The antibody Fv in this study covered one face of an acyl carrier protein from Devosia. That surface was built from short helices and their connecting loops, and it mixed exposed hydrophobic side chains with acidic and basic ones. All structures and binding outcomes described here were computed, and none came from experiment.

Target sequence: MATPVLEAIKHIVGDTLGLGARSEKLTASTPLLGHVPELDSLAVVQLAMAIEREFDLTIPDEDFGGELFETVGSLVAYVEARTGAALSVTA

Starting Fv: VH: EVQLVQSGAEVKKPGESLRISCKGSGYTSTFEFIEWVRQMPGKGLEWMGDILIEDSVITYSPSFQGHVTISADKSISTAYLQWSSLKASDTAMYYCARFFQVNGIIFEYWGQGTLVTVSS VL: DIVMTQTPLSLPVTPGEPASISCKSSQSLPPNLFGNYDLTWYLQKPGQSPQLLIYWASNRASGVPDRFSGSGSGTDFTLKISRVEAEDVGVYYCQNEHYSTLTFGQGTKLEIK

This is the structural model for those sequences.
């Protein structure tokens, strides 16, 4: 079952890359960095900013060079850990 | 140069199976979307469905769900449209189109079309 | 399902005069995160495959002359040709993208009268 975070990440990626309705075909396994010419350094920054805005997060600079952008699922896992941890703390 | 080359015209009888193809060249991306579009004689364009070749994720138009099969072979950048049992009403021109985006600019290339004639 | 309704269905035009084609969707099309509407215009010239004219309601595709323009929002979208030329004859289609599906309008046949 698709999670709310997965669906939000798919829409953010799709809007950043101009995919339109085709964003619905993205899955957690969809490759990103190194596999998509459209995901240049500007697009990476725009994607990160959109994620920070949507989920009220701050992504530290050191995380940009790691595994974060390998797949759609990498983004989802990152956000879920941060929102899941945040929700646990506040509950 | 980006090209989409479709398989040749087909003349078939009702009840026969058929697979037509759409081969792309000149550009590759994780985000290779192939759209299939039907145009019945003298009629407008009808979207049939599409596929993300990288992951073989398929969406069918509700009007075509269960009537055709869309598939792909990523290793040769080819999408397929397939019927298990053709009907005379499947007589039409079938186009494939490839959507992709480079540096914020949308490109869409269309194949030359495959004419399928189904008659008894 | 969204229905796309084009008017007129037939459009005879004198060369050099403007043309306007309307495309209305049965549901309001929301803009994406960047404010763009997923509404596309195609031209199919006689005997040819369709070609992309306008994407995101108002962006001209590569190689499309600036006499073509698109506009609109919500349910109402318009394609305009400022001065029709003989090479512009053919059938114009609008297409929306909604969720995971795409839907064409029924087409507008532009002819030189």
């Amino acid at each position: 079952m698709a999670t709310p975070v997965l669906e939000a990440i798919k829409h953010i990626v799709g809007d950043t890359l101009g995919l339109g309705a085709r964003s619905e075909k993205l899955t957690a396994s969809t490759p990103l960095l190194g596999h998509v010419p459209e995901l240049d350094s500007l697009a990476v920054v725009q994607l990160a900013m959109a994620i920070e805005r949507e989920f009220d997060l701050t992504i530290p600079d050191e995380d940009f060079g790691g595994e974060l952008f390998e797949t759609v699922g990498s983004l989802v896992a990152y956000v879920e850990a941060r929102t899941g941890a945040a929700l646990s703390v506040t509950a | 140069e980006v090209q989409l080359v479709q398989s040749g015209a087909e003349v078939k009888k009702p009840g026969e199976s058929l697979r037509i193809s759409c081969k792309g060249s000149g550009y590759t991306s994780t985000f290779e979307f192939i759209e299939w579009v039907r145009q019945m004689p003298g009629k407008g364009l009808e979207w049939m469905g599409d596929i993300l070749i990288e992951d073989s994720v398929i969406t069918y138009s509700p009007s075509f769900q269960g009537h055709v099969t869309i598939s792909a072979d990523k290793s040769i950048s080819t999408a397929y449209l397939q019927w298990s049992s053709l009907k005379a009403s499947d007589t039409a021109m079938y186009y494939c189109a490839r959507f992709f985006q480079v540096n914020g600019i949308i490109f869409e290339y269309w194949g030359q079309g495959t004419l399928v004639t189904v008659s008894s | 399902d969204i229905v796309m309704t084009q008017t007129p269905l037939s459009l005879p035009v004198t060369p050099g005069e403007p043309a306007s084609i309307s495309c209305k969707s049965s549901q309001s099309l929301p803009p994406n995160l960047f404010g763009n509407y997923d509404l596309t215009w195609y031209l199919q010239k006689p005997g040819q495959s369709p070609q992309l004219l306008i994407y995101w309601a108002s962006n001209r595709a590569s190689g499309v002359p600036d006499r073509f323009s698109g506009s609109g929002s919500g349910t109402d979208f318009t394609l305009k040709i400022s001065r029709v030329e003989a090479e512009d004859v053919g059938v114009y289609y609008c297409q929306n993208e909604h969720y995971s599906t795409l839907t064409f309008g029924q087409g507008t046949k532009l002819e030189i009268k």

Binder residues are marked HC (heavy chain) or LC (light chain), and unmarked residues belong to the target. Numbering runs sequentially along each chain rather than by an antibody convention.

In the starting model, HC Phe31 lay against Leu17, Leu19, Leu26, Leu32 and Val36. HC Glu35 and LC Glu97 formed salt bridges with Arg22, and HC Asp50 formed one with Lys25. CDR-H1 followed the loop from His35 to Glu38, while CDR-L1 rested on the helix bearing Asp15. Each trial was compared with the template, the best design up to that point.

## Trial 1: HC 55 and LC 32

The first trial combined HC Asp55→His + LC Asn32→Asp. The HC aspartate had hydrogen-bonded to Thr30, and the LC asparagine had rested against Asp15. The pair was predicted to impair binding severely, and the variant could not be placed reliably on the target. A new carboxylate beside Asp15 may have been repelled, or histidine may have been a poor partner for Thr30, but the effects could not be separated.

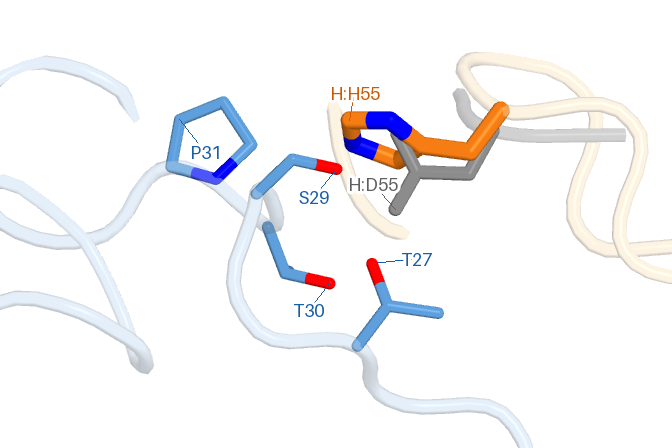
HC Asp55→His is shown near Thr27, Ser29, Thr30 and Pro31, with the variant laid onto the earlier pose, the old side chain gray, the new one orange and target residues blue. Here and below, any dashes link polar atoms that lie close in one sampled model; the text follows the consensus of the predictions, so the two can differ.

## Trial 2: HC 108

HC Glu108→Trp replaced a CDR-H3 acid that only grazed Arg22. The mutation was predicted to impair binding, and the model gave no dependable docking arrangement. The large indole might have crowded the loop, or the lost negative charge might have mattered near the arginine.

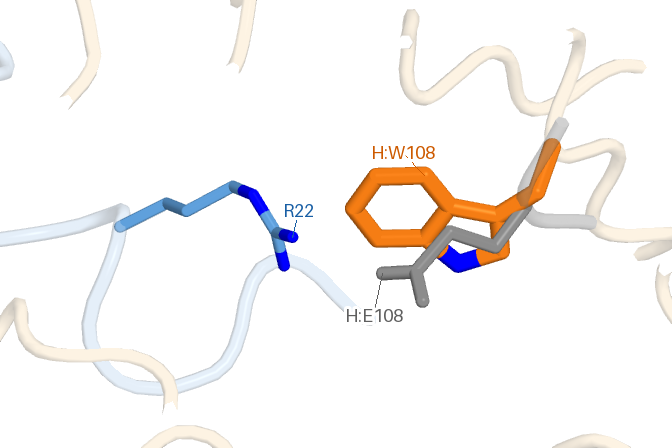
HC Glu108→Trp is shown with Arg22.

## Trial 3: HC 108

HC Glu108→Val put a much smaller hydrophobic residue at the same position on the fringe of Arg22. This too was predicted to impair binding and left the pose uncertain. Since side chains of such different sizes fared alike, loss of the carboxylate was a likelier cause than bulk.

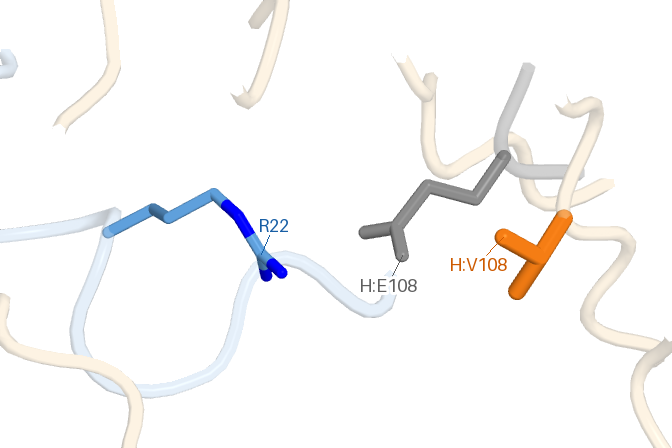
HC Glu108→Val is shown with Arg22.

## Trial 4: HC 30

HC Thr30→Ala trimmed a CDR-H1 residue that touched Pro31 and Val36 and bonded to the His35 backbone through both its side chain and its main chain. The mutation was predicted to improve binding and entered the template. Alanine lay against Pro31 and His35 and kept the main-chain hydrogen bond, while neighboring HC Phe31 gained contact with Val13 and the target's Thr30. The smaller residue probably let the phenyl ring settle more deeply, outweighing the lost hydroxyl.

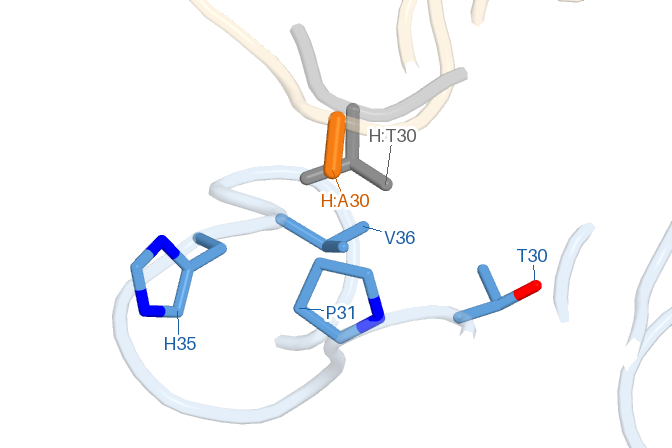
HC Thr30→Ala is shown with the target's Thr30, Pro31, His35 and Val36.

## Trial 5: HC 99

HC Phe99→Trp enlarged a CDR-H3 ring that contacted Gly18, Leu19 and Arg22. Predicted binding was essentially unchanged, and the template was kept. Tryptophan met the same residues, although HC Phe100 lost contact with Glu38 and HC Gln101 lost its hydrogen bond to the Thr16 backbone. The site apparently accepted either aromatic ring.

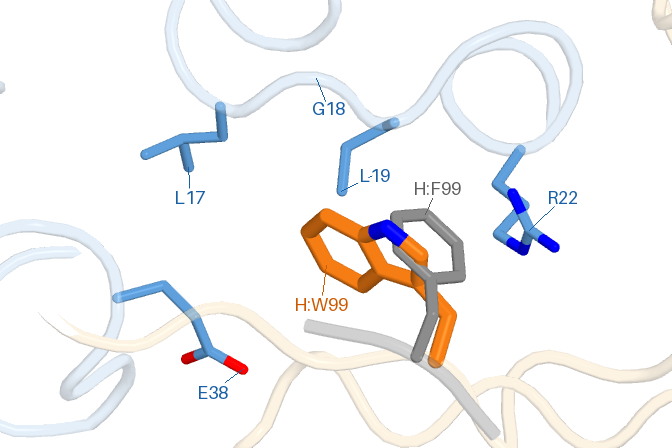
HC Phe99→Trp is shown with Leu17, Gly18, Leu19, Arg22 and Glu38.

## Trial 6: HC 29

HC Ser29→Gln lengthened a CDR-H1 side chain that hydrogen-bonded to Glu38. The change was predicted to impair binding greatly, and no trustworthy pose emerged. Glutamine can also donate hydrogen bonds, but its amide may have reached too far to replace the serine hydroxyl.

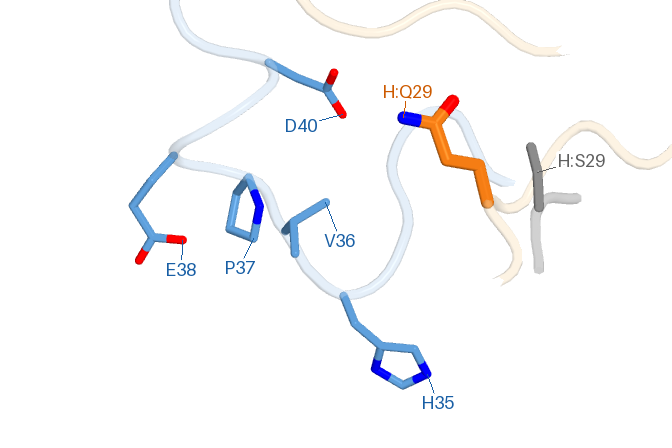
HC Ser29→Gln is shown with His35, Val36, Pro37, Glu38 and Asp40.

## Trial 7: HC 57

HC Val57→Thr exchanged a methyl for a hydroxyl in a CDR-H2 residue lying against Lys25. Despite the similar shape, it was predicted to impair binding sharply. Threonine still touched Lys25, but HC Asp55 lost its bond to Thr30 and LC Ser100 lost contact with Glu24. A polar group may have suited the hydrocarbon stem of the lysine poorly and shifted the surrounding loops.

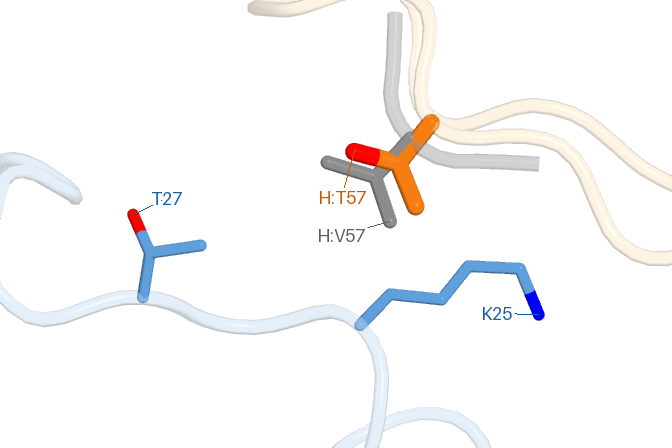
HC Val57→Thr is shown with Lys25 and Thr27.

## Trial 8: HC 29

HC Ser29→Ala removed the hydroxyl that bonded to Glu38. The mutation was predicted to impair binding heavily, with no well-defined complex. Alanine could hardly have been too large, so this result and the glutamine variant together suggested a need for a short hydrogen-bond donor.

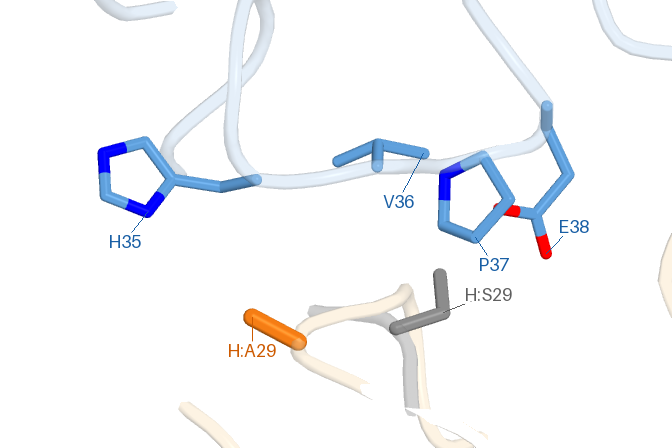
HC Ser29→Ala is shown with His35, Val36, Pro37 and Glu38.

## Trial 9: LC 38

LC Asp38→Met altered a CDR-L1 residue that made only glancing contact with Gly20. It was predicted to improve binding and was carried forward. Methionine now lay firmly against Gly20. Glycine leaves the backbone exposed and offers no countercharge, so a flexible nonpolar chain could probably cover it without the cost of stripping water from a carboxylate.

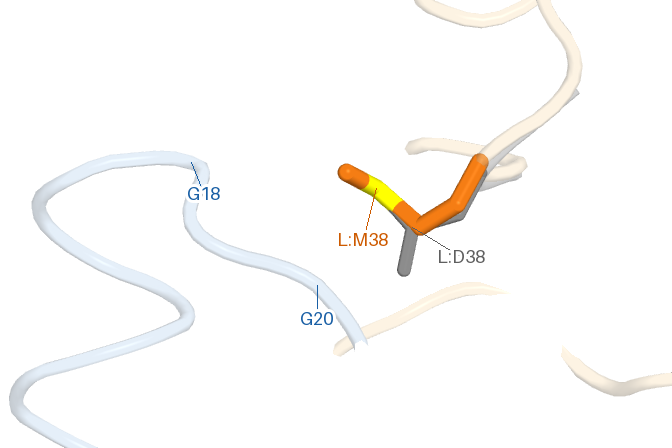
LC Asp38→Met is shown with Gly18 and Gly20.

## Trial 10: HC 99

HC Phe99→Trp was tried on the new template, where the phenylalanine still touched Gly18, Leu19 and Arg22. Again it was predicted to leave binding about the same and was not adopted. Tryptophan kept Leu19 and Arg22 but lost Gly18. HC Ser29 gained contact with Pro37, and HC Gln101 reached Glu38 and bonded to the Leu17 backbone. These additions brought no evident net benefit.

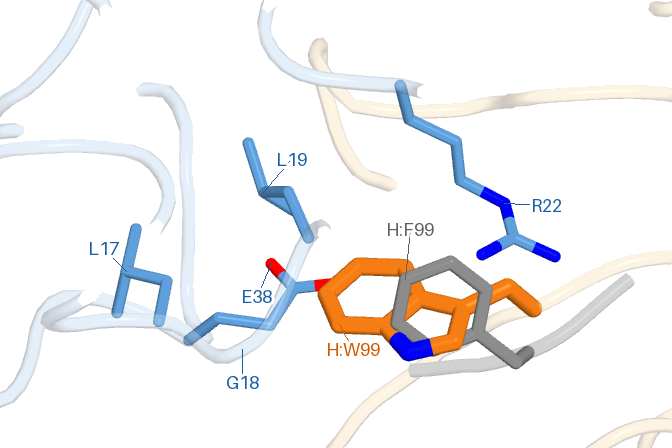
HC Phe99→Trp is shown in the updated template with Leu17, Gly18, Leu19, Arg22 and Glu38.

## Trial 11: HC 101

HC Gln101→Val shortened a CDR-H3 residue that lay on Leu17 and hydrogen-bonded to the Thr16 backbone. The substitution was predicted to impair binding markedly. Valine merely brushed Leu17, Gly18 and Glu38, and HC Tyr27 lost its hold on Pro37 and Glu38, although LC Leu33 gained His11. Glutamine's reach and polar tip probably helped to set the position of the whole Fv.

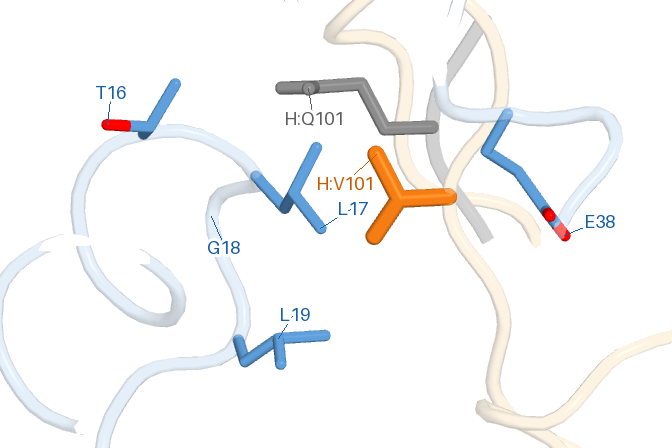
HC Gln101→Val is shown with Thr16, Leu17, Gly18, Leu19 and Glu38.

## Trial 12: HC 30

HC Ala30→Pro changed the residue that touched Pro31 and His35 and shared a main-chain hydrogen bond with the latter. Proline was predicted to impair binding severely. It contacted Pro31, His35 and Val36, but the hydrogen bond disappeared. HC Phe31 also lost Val13 and HC Glu54 lost Pro31, while HC Asp55 gained a bond to Thr27. With no amide hydrogen and a constrained backbone, proline probably disrupted the pairing that both threonine and alanine had allowed.

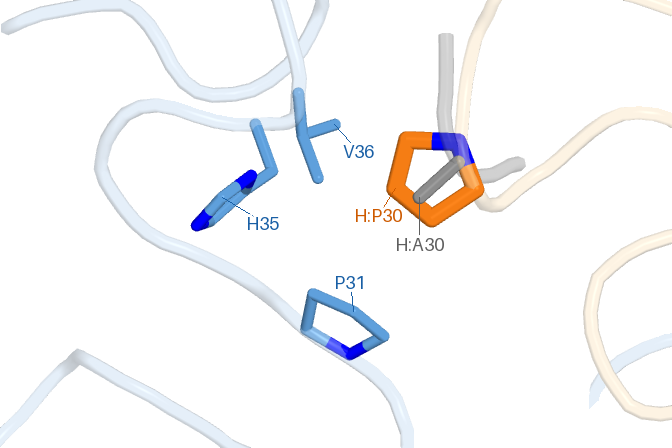
HC Ala30→Pro is shown with Pro31, His35 and Val36.

## Trial 13: HC 31

HC Phe31→Ile replaced the ring nestled among Val13, Leu17, Leu19, Leu26, Thr30, Leu32 and Val36. The mutation was predicted to impair binding. Isoleucine touched only Val36 and Glu38, leaving the leucines behind. Hydrophobicity alone seemed insufficient, since the shorter, branched side chain did not reach into the pocket.

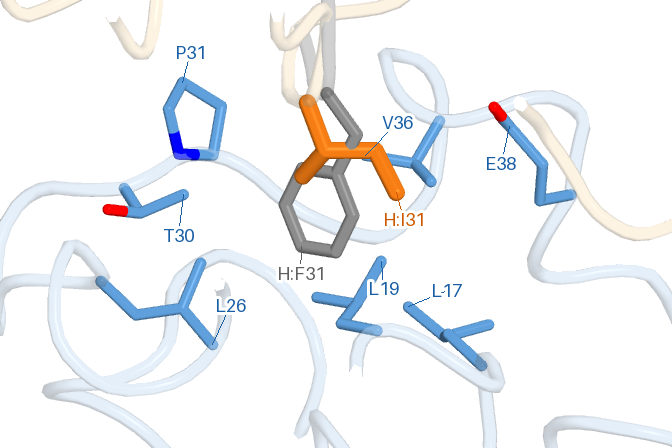
HC Phe31→Ile is shown with Leu17, Leu19, Leu26, Thr30, Pro31, Val36 and Glu38.

## Trial 14: HC 55 and HC 99

In HC Asp55→Glu + HC Phe99→Trp, the aspartate had bonded to Thr30 and the phenylalanine had contacted Gly18, Leu19 and Arg22. The combination was predicted to have little effect on binding, so the template stood. Glutamate hydrogen-bonded to the target's Thr27, Ser29 and Thr30, including the Thr30 backbone, and tryptophan kept the former ring's partners. The richer network may have been offset by the cost of ordering and desolvating a longer charged side chain.

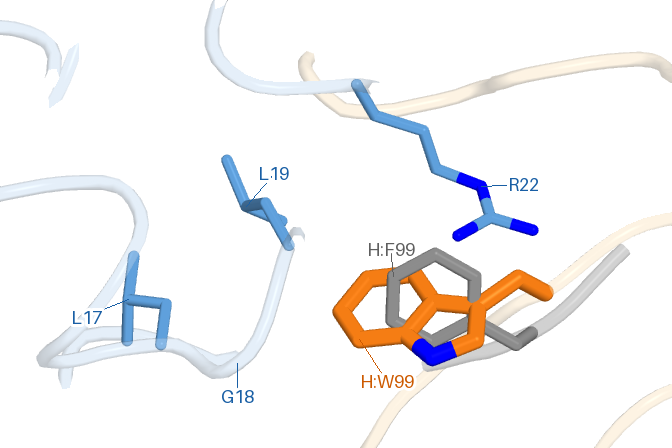
HC Phe99→Trp, one of the paired mutations, is shown with Leu17, Gly18, Leu19 and Arg22.

## Trial 15: HC 52

HC Leu52→Arg placed a positive charge where the CDR-H2 leucine had lain against Lys25. This was predicted to impair binding greatly, and the complex could not be modelled with confidence. Arginine would likely have repelled the lysine and might have competed with it for HC Asp50.

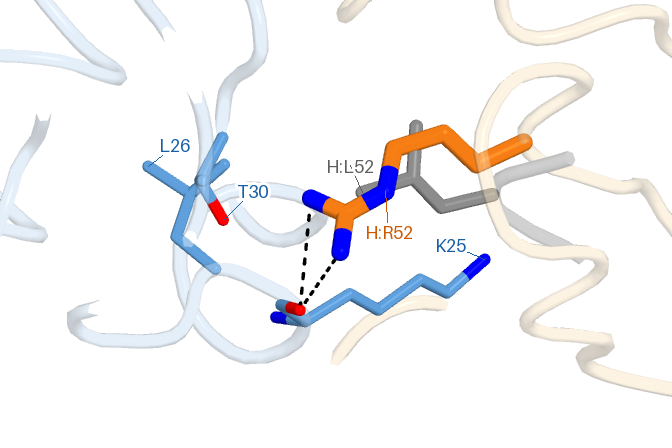
HC Leu52→Arg is shown with Lys25, Leu26 and Thr30.

## Trial 16: HC 55 and LC 98

HC Asp55→Glu + LC His98→Lys changed the Thr30 hydrogen-bond partner and a CDR-L3 residue with no consistent target contact. The pair was predicted to improve binding, and both mutations joined the template. Glutamate again bonded to Thr27, Ser29 and Thr30, while lysine just skimmed His11, Gly20 and Ala21. LC Met38 gained Gly18, LC Leu102 gained Arg22, and LC Glu97 now bonded to the Ala21 backbone through its own main chain, although LC Ser100 lost Glu24. The light chain may have seated more closely, but neither mutation was tried alone, so neither could be given the credit.

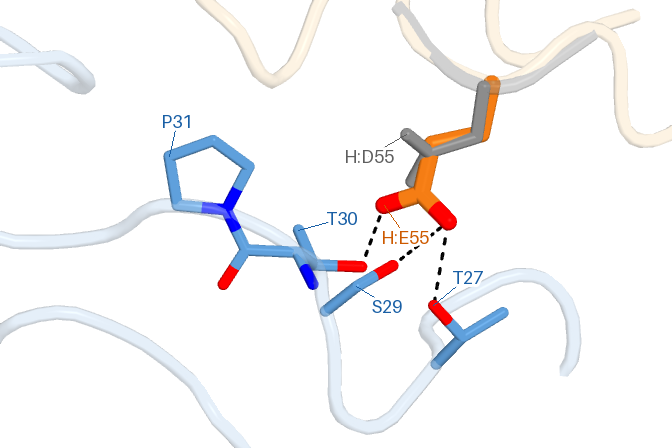
HC Asp55→Glu is shown with the target's Thr27, Ser29, Thr30 and Pro31.

## Trial 17: HC 99

HC Phe99→Glu put an acid in place of the ring that now contacted Leu19 and Arg22. It was predicted to impair binding sharply. Glutamate formed a salt bridge with Arg22 but abandoned Leu19. HC Glu55 lay less closely against Thr30, LC Met38 lost Gly18, and LC Glu97 reverted to its earlier bond with Ala21. Arg22 already had acidic partners, so another probably could not repay the loss of the hydrophobic cover that phenylalanine or tryptophan provided.

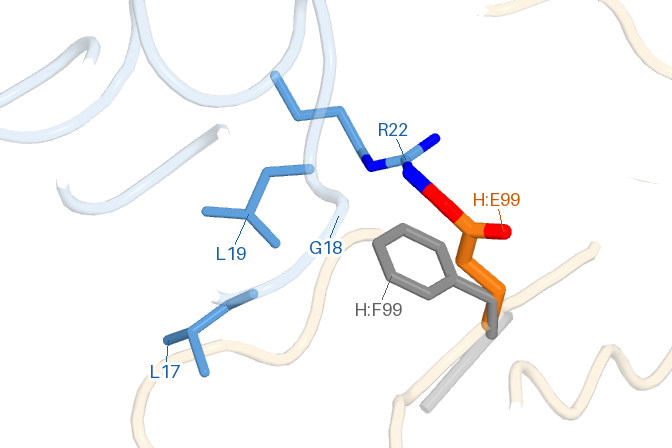
HC Phe99→Glu is shown with Leu17, Gly18, Leu19 and Arg22.

## Trial 18: HC 57

HC Val57→Trp greatly enlarged the side chain beside Lys25. The mutation was predicted to impair binding severely. Tryptophan touched Glu24 as well as Lys25, but HC Asp50 no longer lay closely against Lys25, and HC Glu55 lost its bonds to Thr27 and Ser29. New links from HC Arg98 to Glu38 and from the HC Asn103 backbone to Asp40 suggested that the Fv had tilted. Taken with the threonine variant, this implied a site suited to a small nonpolar residue.

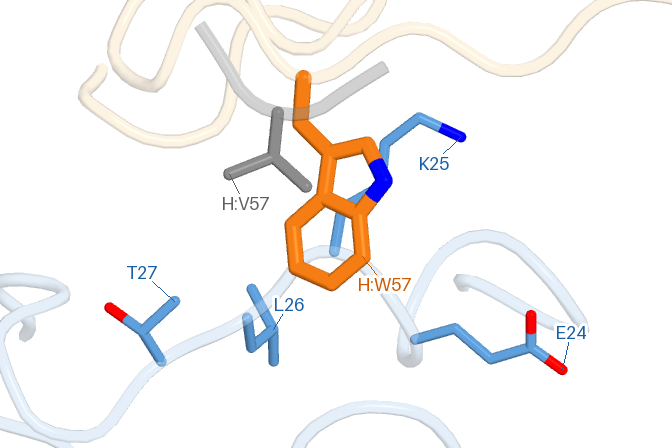
HC Val57→Trp is shown with Glu24, Lys25, Leu26 and Thr27.

## The final design

The best design overall came from trial 16 and carried HC Thr30→Ala + HC Asp55→Glu + LC Asp38→Met + LC His98→Lys. It was predicted to improve binding greatly over the starting Fv, and its interface was modelled with confidence.

Final Fv: VH: EVQLVQSGAEVKKPGESLRISCKGSGYTSAFEFIEWVRQMPGKGLEWMGDILIEESVITYSPSFQGHVTISADKSISTAYLQWSSLKASDTAMYYCARFFQVNGIIFEYWGQGTLVTVSS VL: DIVMTQTPLSLPVTPGEPASISCKSSQSLPPNLFGNYMLTWYLQKPGQSPQLLIYWASNRASGVPDRFSGSGSGTDFTLKISRVEAEDVGVYYCQNEKYSTLTFGQGTKLEIK

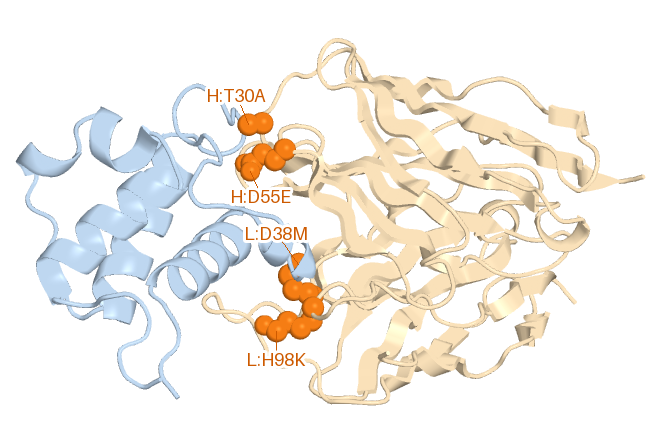
The final complex is shown with the target pale blue, the binder pale orange and the side chains that differ from the start as orange spheres.

The predictions favored aromatic anchors on this target: phenylalanine at HC 31 in the leucine-rich pocket, and phenylalanine or tryptophan at HC 99 over Leu19 and Arg22. Along the His35 to Glu38 loop, they favored a short hydroxyl at HC 29 and a small residue with a free backbone amide at HC 30. Elsewhere they preferred a long polar side chain at HC 101 beside Leu17 and an uncharged, flexible one at LC 38 over Gly20.

The basic residues were best met by acids flanked by nonpolar groups. Arg22 paired with HC Glu35 and LC Glu97, with HC Glu108 nearby, while Lys25 paired with HC Asp50 beside HC Leu52 and HC Val57. An acid at HC 55 suited the target's Thr27 to Thr30 loop, and glutamate there was favored in combination with LC Lys98.

The predictions argued against positive charge beside Lys25, polarity or bulk at HC 57, proline at HC 30, and hydrophobic replacements for HC Glu108. They also disfavored trading an aromatic anchor for a smaller side chain, even one that formed a new salt bridge.